Q: What is the target, and how does the starting design sit on it?

A: The target is tRNA-2-methylthio-N(6)-dimethylallyladenosine synthase from unclassified Candidatus Rokubacteria, possibly just one domain: MLLRMNRGYTRARYLELVGEIRDAVPEMAFSTDVIVGFPGETEDDFEETLGMVDRVGYDNVFVFRYSRRPGTPAAAMADQVPDEVKAHRNGRLLEVAERVATERSRRLLGKTLDVLVDGVSKKHASELSGRTRCNRVVNFDGQGRASIGDVTRVRVTEVLPHSLRGTLAAHAEETPCLSK

The starting design is a 74-residue minibinder: MNLFEILRRLKRKKKEFRKLFEEIAEKYDFYLESVSIIVKDGNIYLIVYVKDEDGKFPPIKFVQPLSELFKKRR

The two are predicted to dock like this:
Amino acid sequence: MLLRMNRGYTRARYLELVGEIRDAVPEMAFSTDVIVGFPGETEDDFEETLGMVDRVGYDNVFVFRYSRRPGTPAAAMADQVPDEVKAHRNGRLLEVAERVATERSRRLLGKTLDVLVDGVSKKHASELSGRTRCNRVVNFDGQGRASIGDVTRVRVTEVLPHSLRGTLAAHAEETPCLSK
Amino acid sequence: MNLFEILRRLKRKKKEFRKLFEEIAEKYDFYLESVSIIVKDGNIYLIVYVKDEDGKFPPIKFVQPLSELFKKRR
């Protein structure tokens, strides 16, 4: 639905703005919400939405199917999108969003990040779990040297669809999250 | 850290972001409509709205763990 407010020049100008704002906040993850199948959405509108998600490179995209709710202005609109089309668009957008988010996370492979340890890993017994400044989950072996509540340095060794894995870093290595 | 300090730090962050984003929006001939910081489910969300003469644009949204306000060793 991003493209309904755009003319070509205005869209390009908006994307430049978004890029500069994103560069000014390198410590936070960049995300968006996308509703598929809002009344009046055409196939061309949806294809342009896919293209924008791909070009922007969001760290996370929350995808929702429009659900008609009686009494709302949108529910009274004439051009309701069929449920089967909404489901198909949802699936297509999720595939693009996951690919893009994973590609963004791969830029962290081999880097050392500050991780706030917030619990035990749900995936691996005897590992700890924590969050990077950009809100990514990292699982790593604490080696008896890290505790919940610590901020510790972790070298990223593996990128998974929804998390990172890593090892405690040597004292001398630090890399900013996403800022490069 | 108590609730009062948390609110103070969030207010300071919001002011810093508003000033920065207003400068950027003007550079591209947009008006900064609002900057909001929302705390939900252990996260801080930074939500930015811009507009121009023709209308409004999709929100620009960022997320960070709330714990980033409490970068202390235990």

All structures and outcomes here are computed, not measured. The binder's first helix lies along the target's helix around Leu17 and Ile21, while its third strand pairs with the target's strand at Ala29 and Ser31.

Q: What is your verdict on tryptophan in place of the binder's Phe62 and threonine in place of Val63: help, hindrance or neither?

A: A large predicted hindrance, with no reliable pose. These third-strand residues pack against the target's Ile21, Val25, Met28 and Ala29. Extra bulk or polarity may fit poorly there.

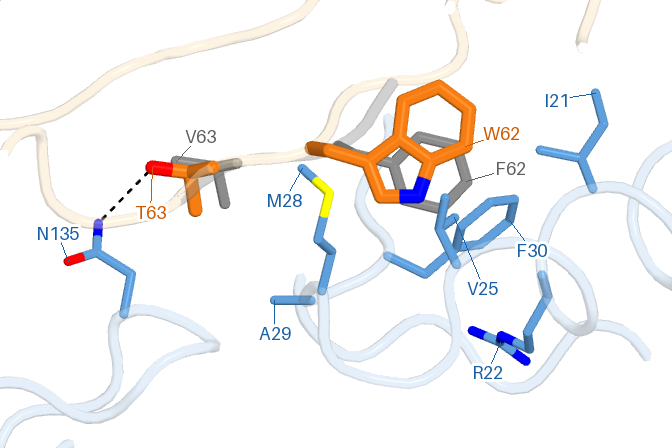
Tryptophan at 62 and threonine at 63 near the target's Ile21, Met28 and Ala29, with old side chains gray, new ones orange and target residues blue. Dashes in these pictures mark polar contacts in a single prediction; only those that persist from model to model count as bonds in the text.

Q: Report the expected outcome of methionine in place of Ile44, glycine in place of Lys61 and aspartate in place of Ser67.

A: Likely much impaired; the model cannot place this candidate confidently. Ile44 and Ser67 only graze the target, but Lys61 pairs with its Ser31 and forms a salt bridge to its Asp33. Glycine removes that charge and may loosen the strand.

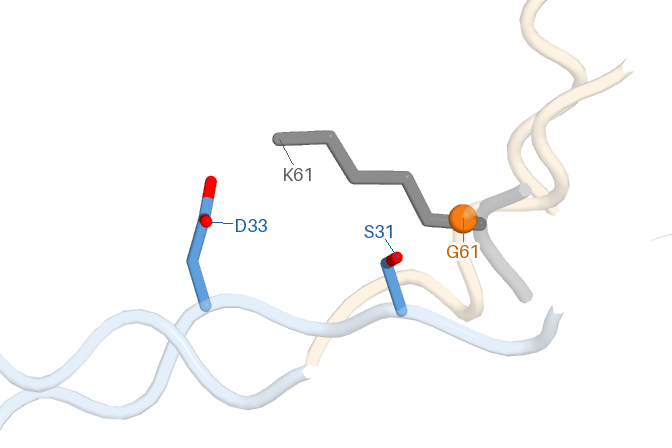
Glycine in place of Lys61, by the target's Ser31 and Asp33.

Q: Does leucine in place of Phe30, with phenylalanine in place of Leu46 and tryptophan in place of Asp52, improve binding?

A: No, a large predicted regression, without a trustworthy pose. Phe30, in a loop, covers the target's Arg13, Tyr14 and Leu17; Asp52 pairs with that arginine's charge; Leu46 meets the target's Met28. Any of these changes could be responsible.

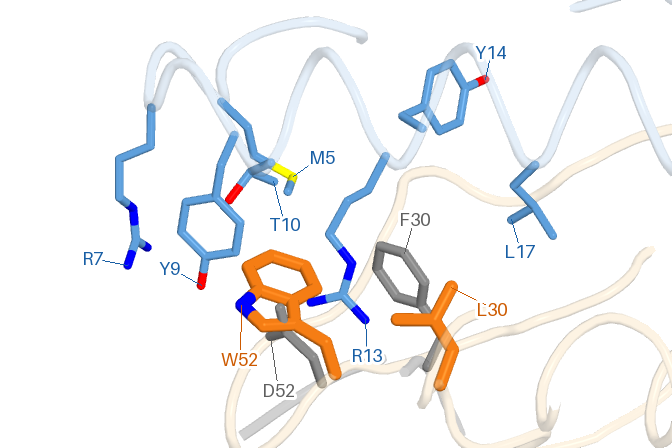
Leucine at 30 and tryptophan at 52, near the target's Arg13, Tyr14 and Leu17.

Q: Do glycines in place of Phe30 and Pro65 help or hinder?

A: They hinder greatly in the prediction, which finds no dependable pose. Phe30's ring goes, as does the proline resting on the target's Arg133 and Asn135. Glycine offers little packing and adds flexibility.

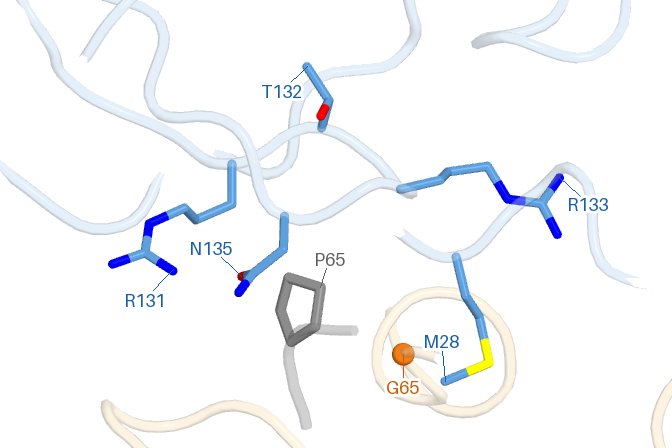
Glycine in place of Pro65, laid onto the earlier pose by the target's Arg133 and Asn135.

Q: What is expected from isoleucine in place of Asn43 and aspartate in place of Phe62?

A: Likely far weaker binding, with the placement uncertain. Asn43 hardly reaches the target, whereas Phe62 occupies a hydrophobic patch, where burying a charge is probably costly.

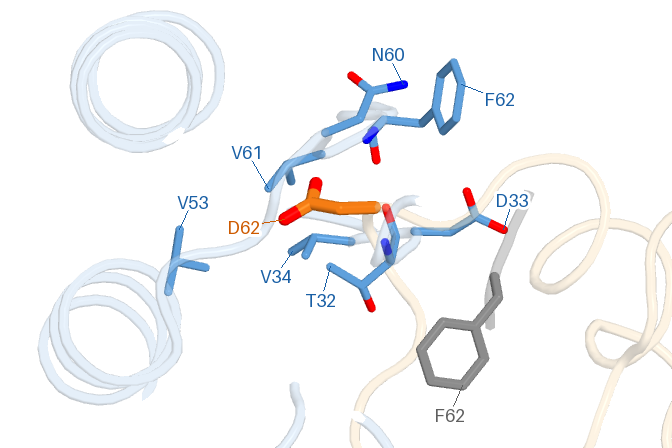
Aspartate in place of the binder's Phe62, laid onto the earlier pose, with the target's Thr32, Asp33 and Val34.

Q: Is tyrosine in place of Lys56, with glycine in place of Ser67, an improvement?

A: Yes, a predicted improvement, and both swaps enter the running best. Lys56, in a loop, has no stable partner; tyrosine packs against and hydrogen-bonds to the target's Arg7. A ring plausibly suits an arginine neighbour better than another positive charge. Position 67 still only brushes the target's Leu116, though its contribution cannot be separated.

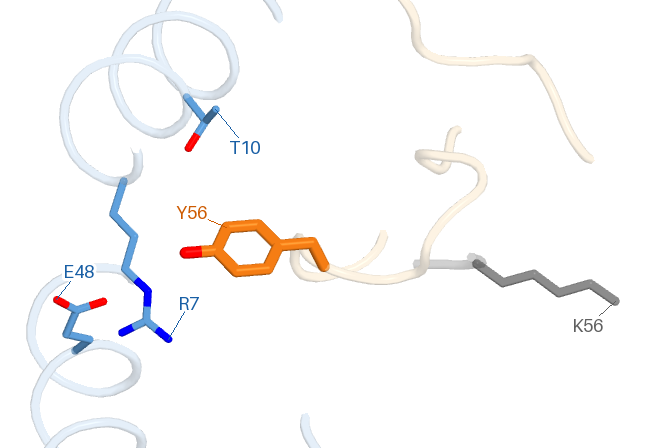
Tyrosine in place of Lys56 by the target's Arg7, Thr10 and Glu48, with the old binder laid onto the new pose.

Q: Your verdict on tyrosine in place of Phe30 and lysine in place of Arg73?

A: A predicted hindrance. Tyr30 still meets the target's Tyr14 and Leu17. Lys73, in the binder's tail, keeps the salt bridge to the target's Asp114 but loses arginine's packing on Val151. That loss may matter, as may Tyr56 no longer packing against the target's Arg7.

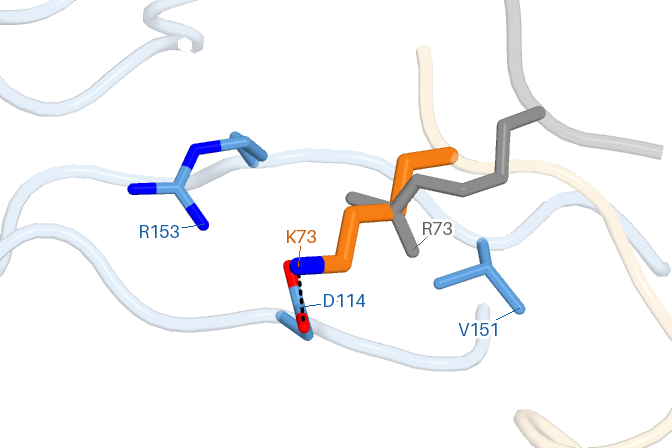
Lysine in place of Arg73 by the target's Asp114, Val151 and Arg153, with the old binder laid onto the new pose.

Q: Report the expected outcome of tyrosine in place of Phe21 and valine in place of Phe30.

A: Likely far below the running best, with no convincing pose. Phe21, on the first helix, presses against the target's Ile21 and Met28, poor partners for a hydroxyl. Valine may also be too short to cover the target's Tyr14 and Leu17.

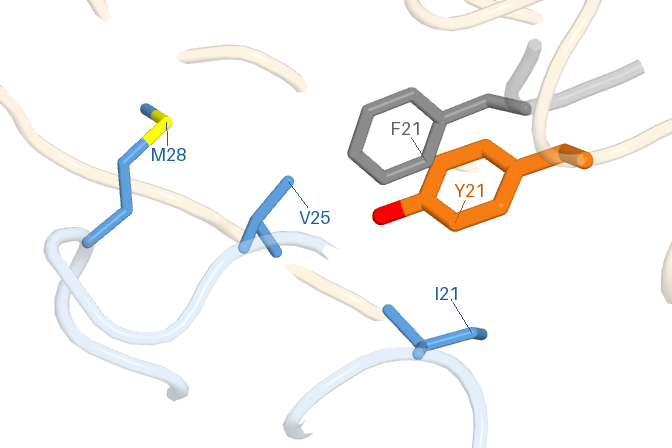
Tyrosine in place of Phe21, near the target's Ile21, Val25 and Met28.

Q: Does binding improve with isoleucine in place of Tyr28, leucine in place of Val50 and phenylalanine in place of Gln64?

A: No, it is predicted to regress sharply, and the pose becomes unreliable. Tyr28 lies along the target's Arg13, Glu16 and Leu17 and hydrogen-bonds to Glu20, a bond isoleucine's side chain cannot make. The other swaps add bulk near the target's Leu17 and Met28, so blame may be shared.

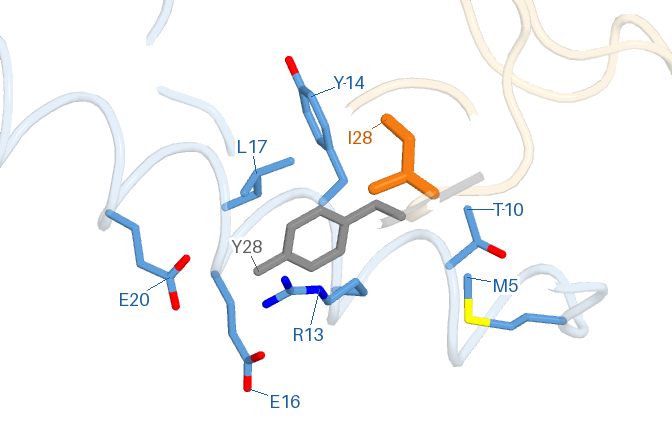
Isoleucine in place of Tyr28, by the target's Arg13, Glu16, Leu17 and Glu20.

Q: Help, hindrance or neither: glutamate in place of Phe17 and aspartate in place of Ala25?

A: A large predicted hindrance, leaving no credible pose. These first-helix positions face the target's Met28 and Leu17, hydrophobic side chains that probably offer little to a negative charge.

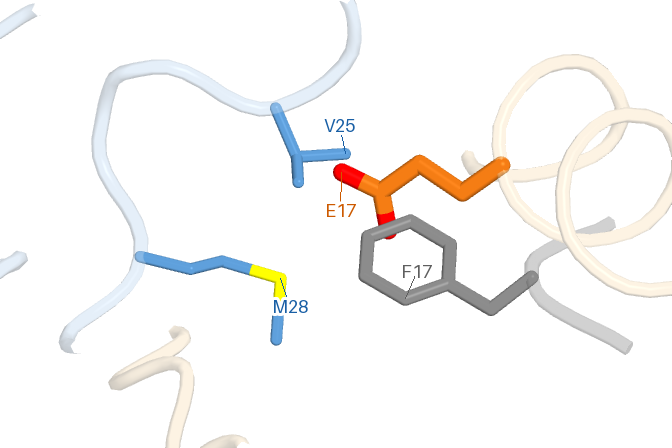
Glutamate in place of Phe17, laid onto the earlier pose by the target's Val25 and Met28.

Q: How should tryptophan in place of both Leu46 and Tyr56, with leucine in place of Ile60, fare?

A: Likely worse than the running best. Trp46 gains packing on the target's Met28, and Leu60 trades the target's Leu17 for Ile21. Trp56, however, has no lasting contact, and giving up the target's Arg7 may outweigh the gains.

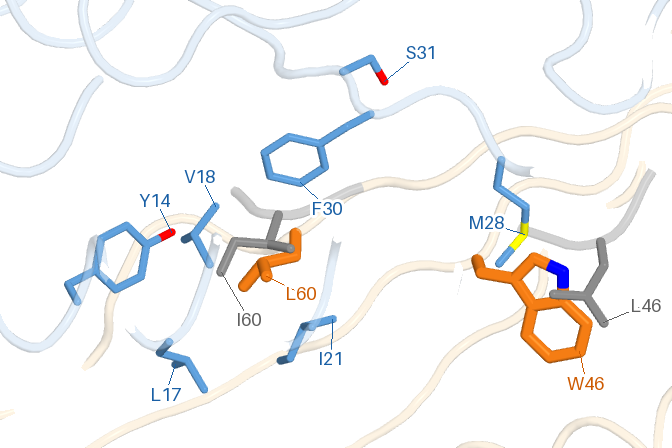
Leucine at 60 and tryptophan at 46, among the target's Tyr14, Ile21, Met28 and Phe30.

Q: Is arginine in place of Ile24, with valine in place of Ile60 and leucine in place of Phe62, an improvement?

A: No, a predicted regression. Arg24 gains a salt bridge to the target's Glu20, but Val60 loses the target's Tyr14, Leu17 and Val18, and Leu62 loses Ile21 and Arg22. Shrinking both strand residues together may leave the patch underfilled.

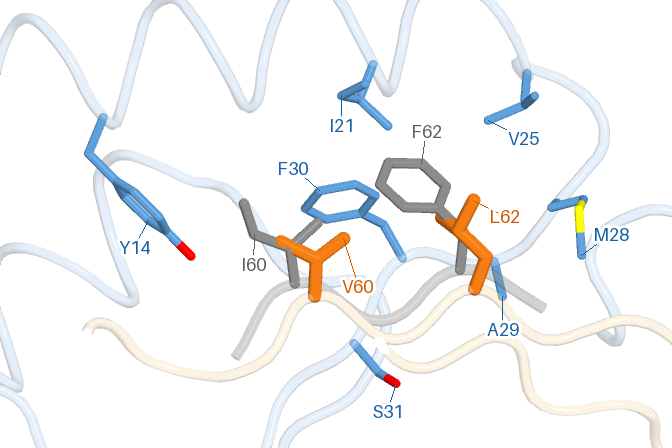
Leucine at 62 and valine at 60, near the target's Tyr14, Ile21, Met28 and Phe30.

Q: Your verdict on leucine in place of Phe21 and serine in place of Arg73?

A: A large predicted hindrance. Leu21 keeps the same partners, the target's Ile21 and Met28, while Ser73 gives up the target's Asp114 and Val151. That suggests the tail matters, though the smaller side chain at 21 could also contribute.

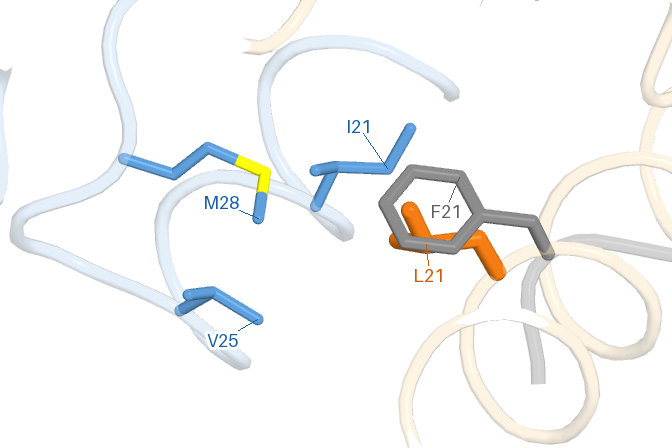
Leucine in place of Phe21, by the target's Ile21, Val25 and Met28.

Q: Report the expected outcome of isoleucine in place of Phe17, phenylalanine in place of Tyr56 and leucine in place of Pro65.

A: Likely comparable, so the running best stands. Ile17 loses the target's Met28, and Phe56 moves from the target's Arg7 to Leu3. Leu65 packs on the target's Leu116, Arg131 and Arg133 and adds backbone hydrogen bonding with Arg133. Gains and losses may cancel.

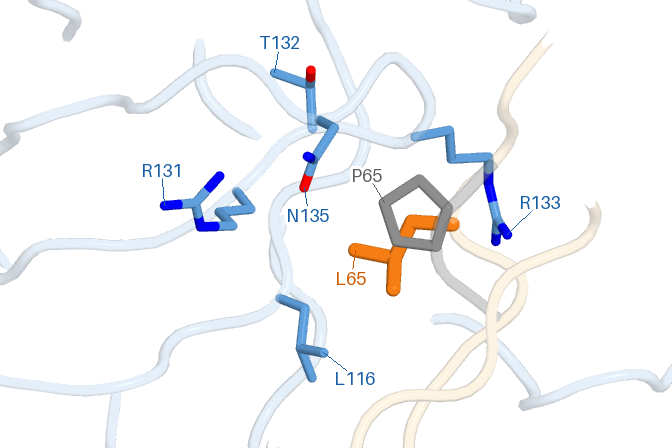
Leucine in place of Pro65, by the target's Leu116, Arg131 and Arg133.

Q: Does leucine in place of Phe30, with phenylalanine in place of Val63 and lysine in place of Arg73, improve binding?

A: No, a large predicted regression, with no secure placement. Val63 pairs with the target's Ala29, where a ring may crowd the strands. The other swaps have each appeared in poorer candidates already, so the cause is unclear.

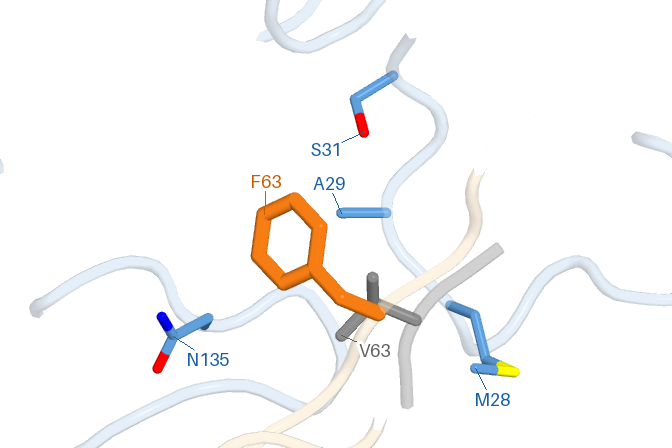
Phenylalanine in place of Val63, near the target's Ala29, Ser31 and Asn135.

Q: Help, hindrance or neither: leucine in place of both Ile24 and Phe62, with asparagine in place of Pro65?

A: A predicted help, and all three swaps are kept. Asn65 forms backbone hydrogen bonding with the target's Arg133, plausibly because it has the amide hydrogen proline lacks. Leu65 did so too without a net gain, so that bond may not be the whole explanation. Leu62, now beside isoleucine at 60, holds the target's Ile21, Met28 and Phe30. Leu24 stays against the target's Glu20 but loses Ile21.

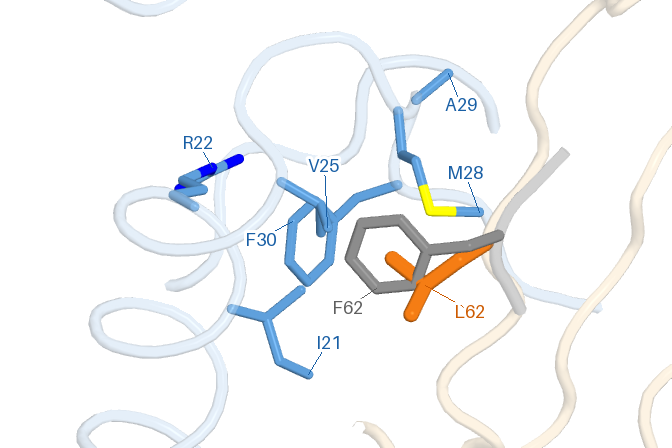
Leucine in place of Phe62, among the target's Ile21, Met28 and Phe30.

Q: Which design is best overall?

A: That candidate, carrying Leu24, Tyr56, Leu62, Asn65 and Gly67. It has a confidently modelled interface and is predicted to bind far better than the start: MNLFEILRRLKRKKKEFRKLFEELAEKYDFYLESVSIIVKDGNIYLIVYVKDEDGYFPPIKLVQNLGELFKKRR

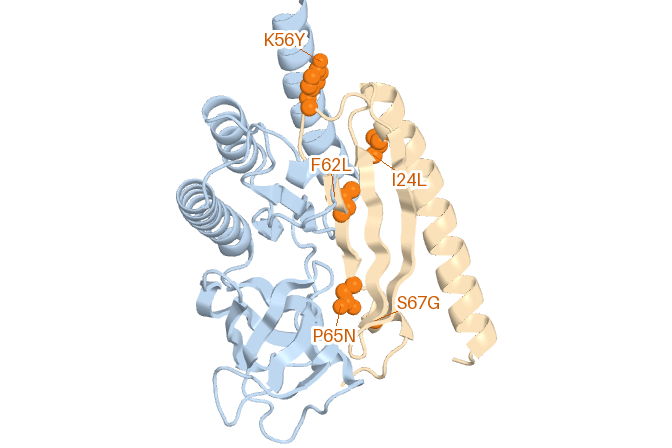
The final complex, with the target pale blue, the binder pale orange and side chains differing from the start as orange spheres.

Q: What does this target want from a binder?

A: The predictions favor hydrophobic cover over the target's Tyr14, Leu17, Ile21, Met28 and Phe30, supplied by the binder's Phe21, Phe30, Ile60 and Leu62. They favor a strand pairing with the target through Lys61 and Val63, extended by a backbone donor at 65. Around the edges, they favor the binder's Tyr28 against the target's Glu20, Tyr56 against Arg7, and Arg73 against Asp114 and Val151.

They disfavor negative charges facing the hydrophobic patch, glycine in the pairing strand, bulkier residues at 62 or 63, shrinking 60 and 62 together, and replacing the binder's Phe30 or Arg73. Because swaps always come in groups, each single-position preference remains an inference.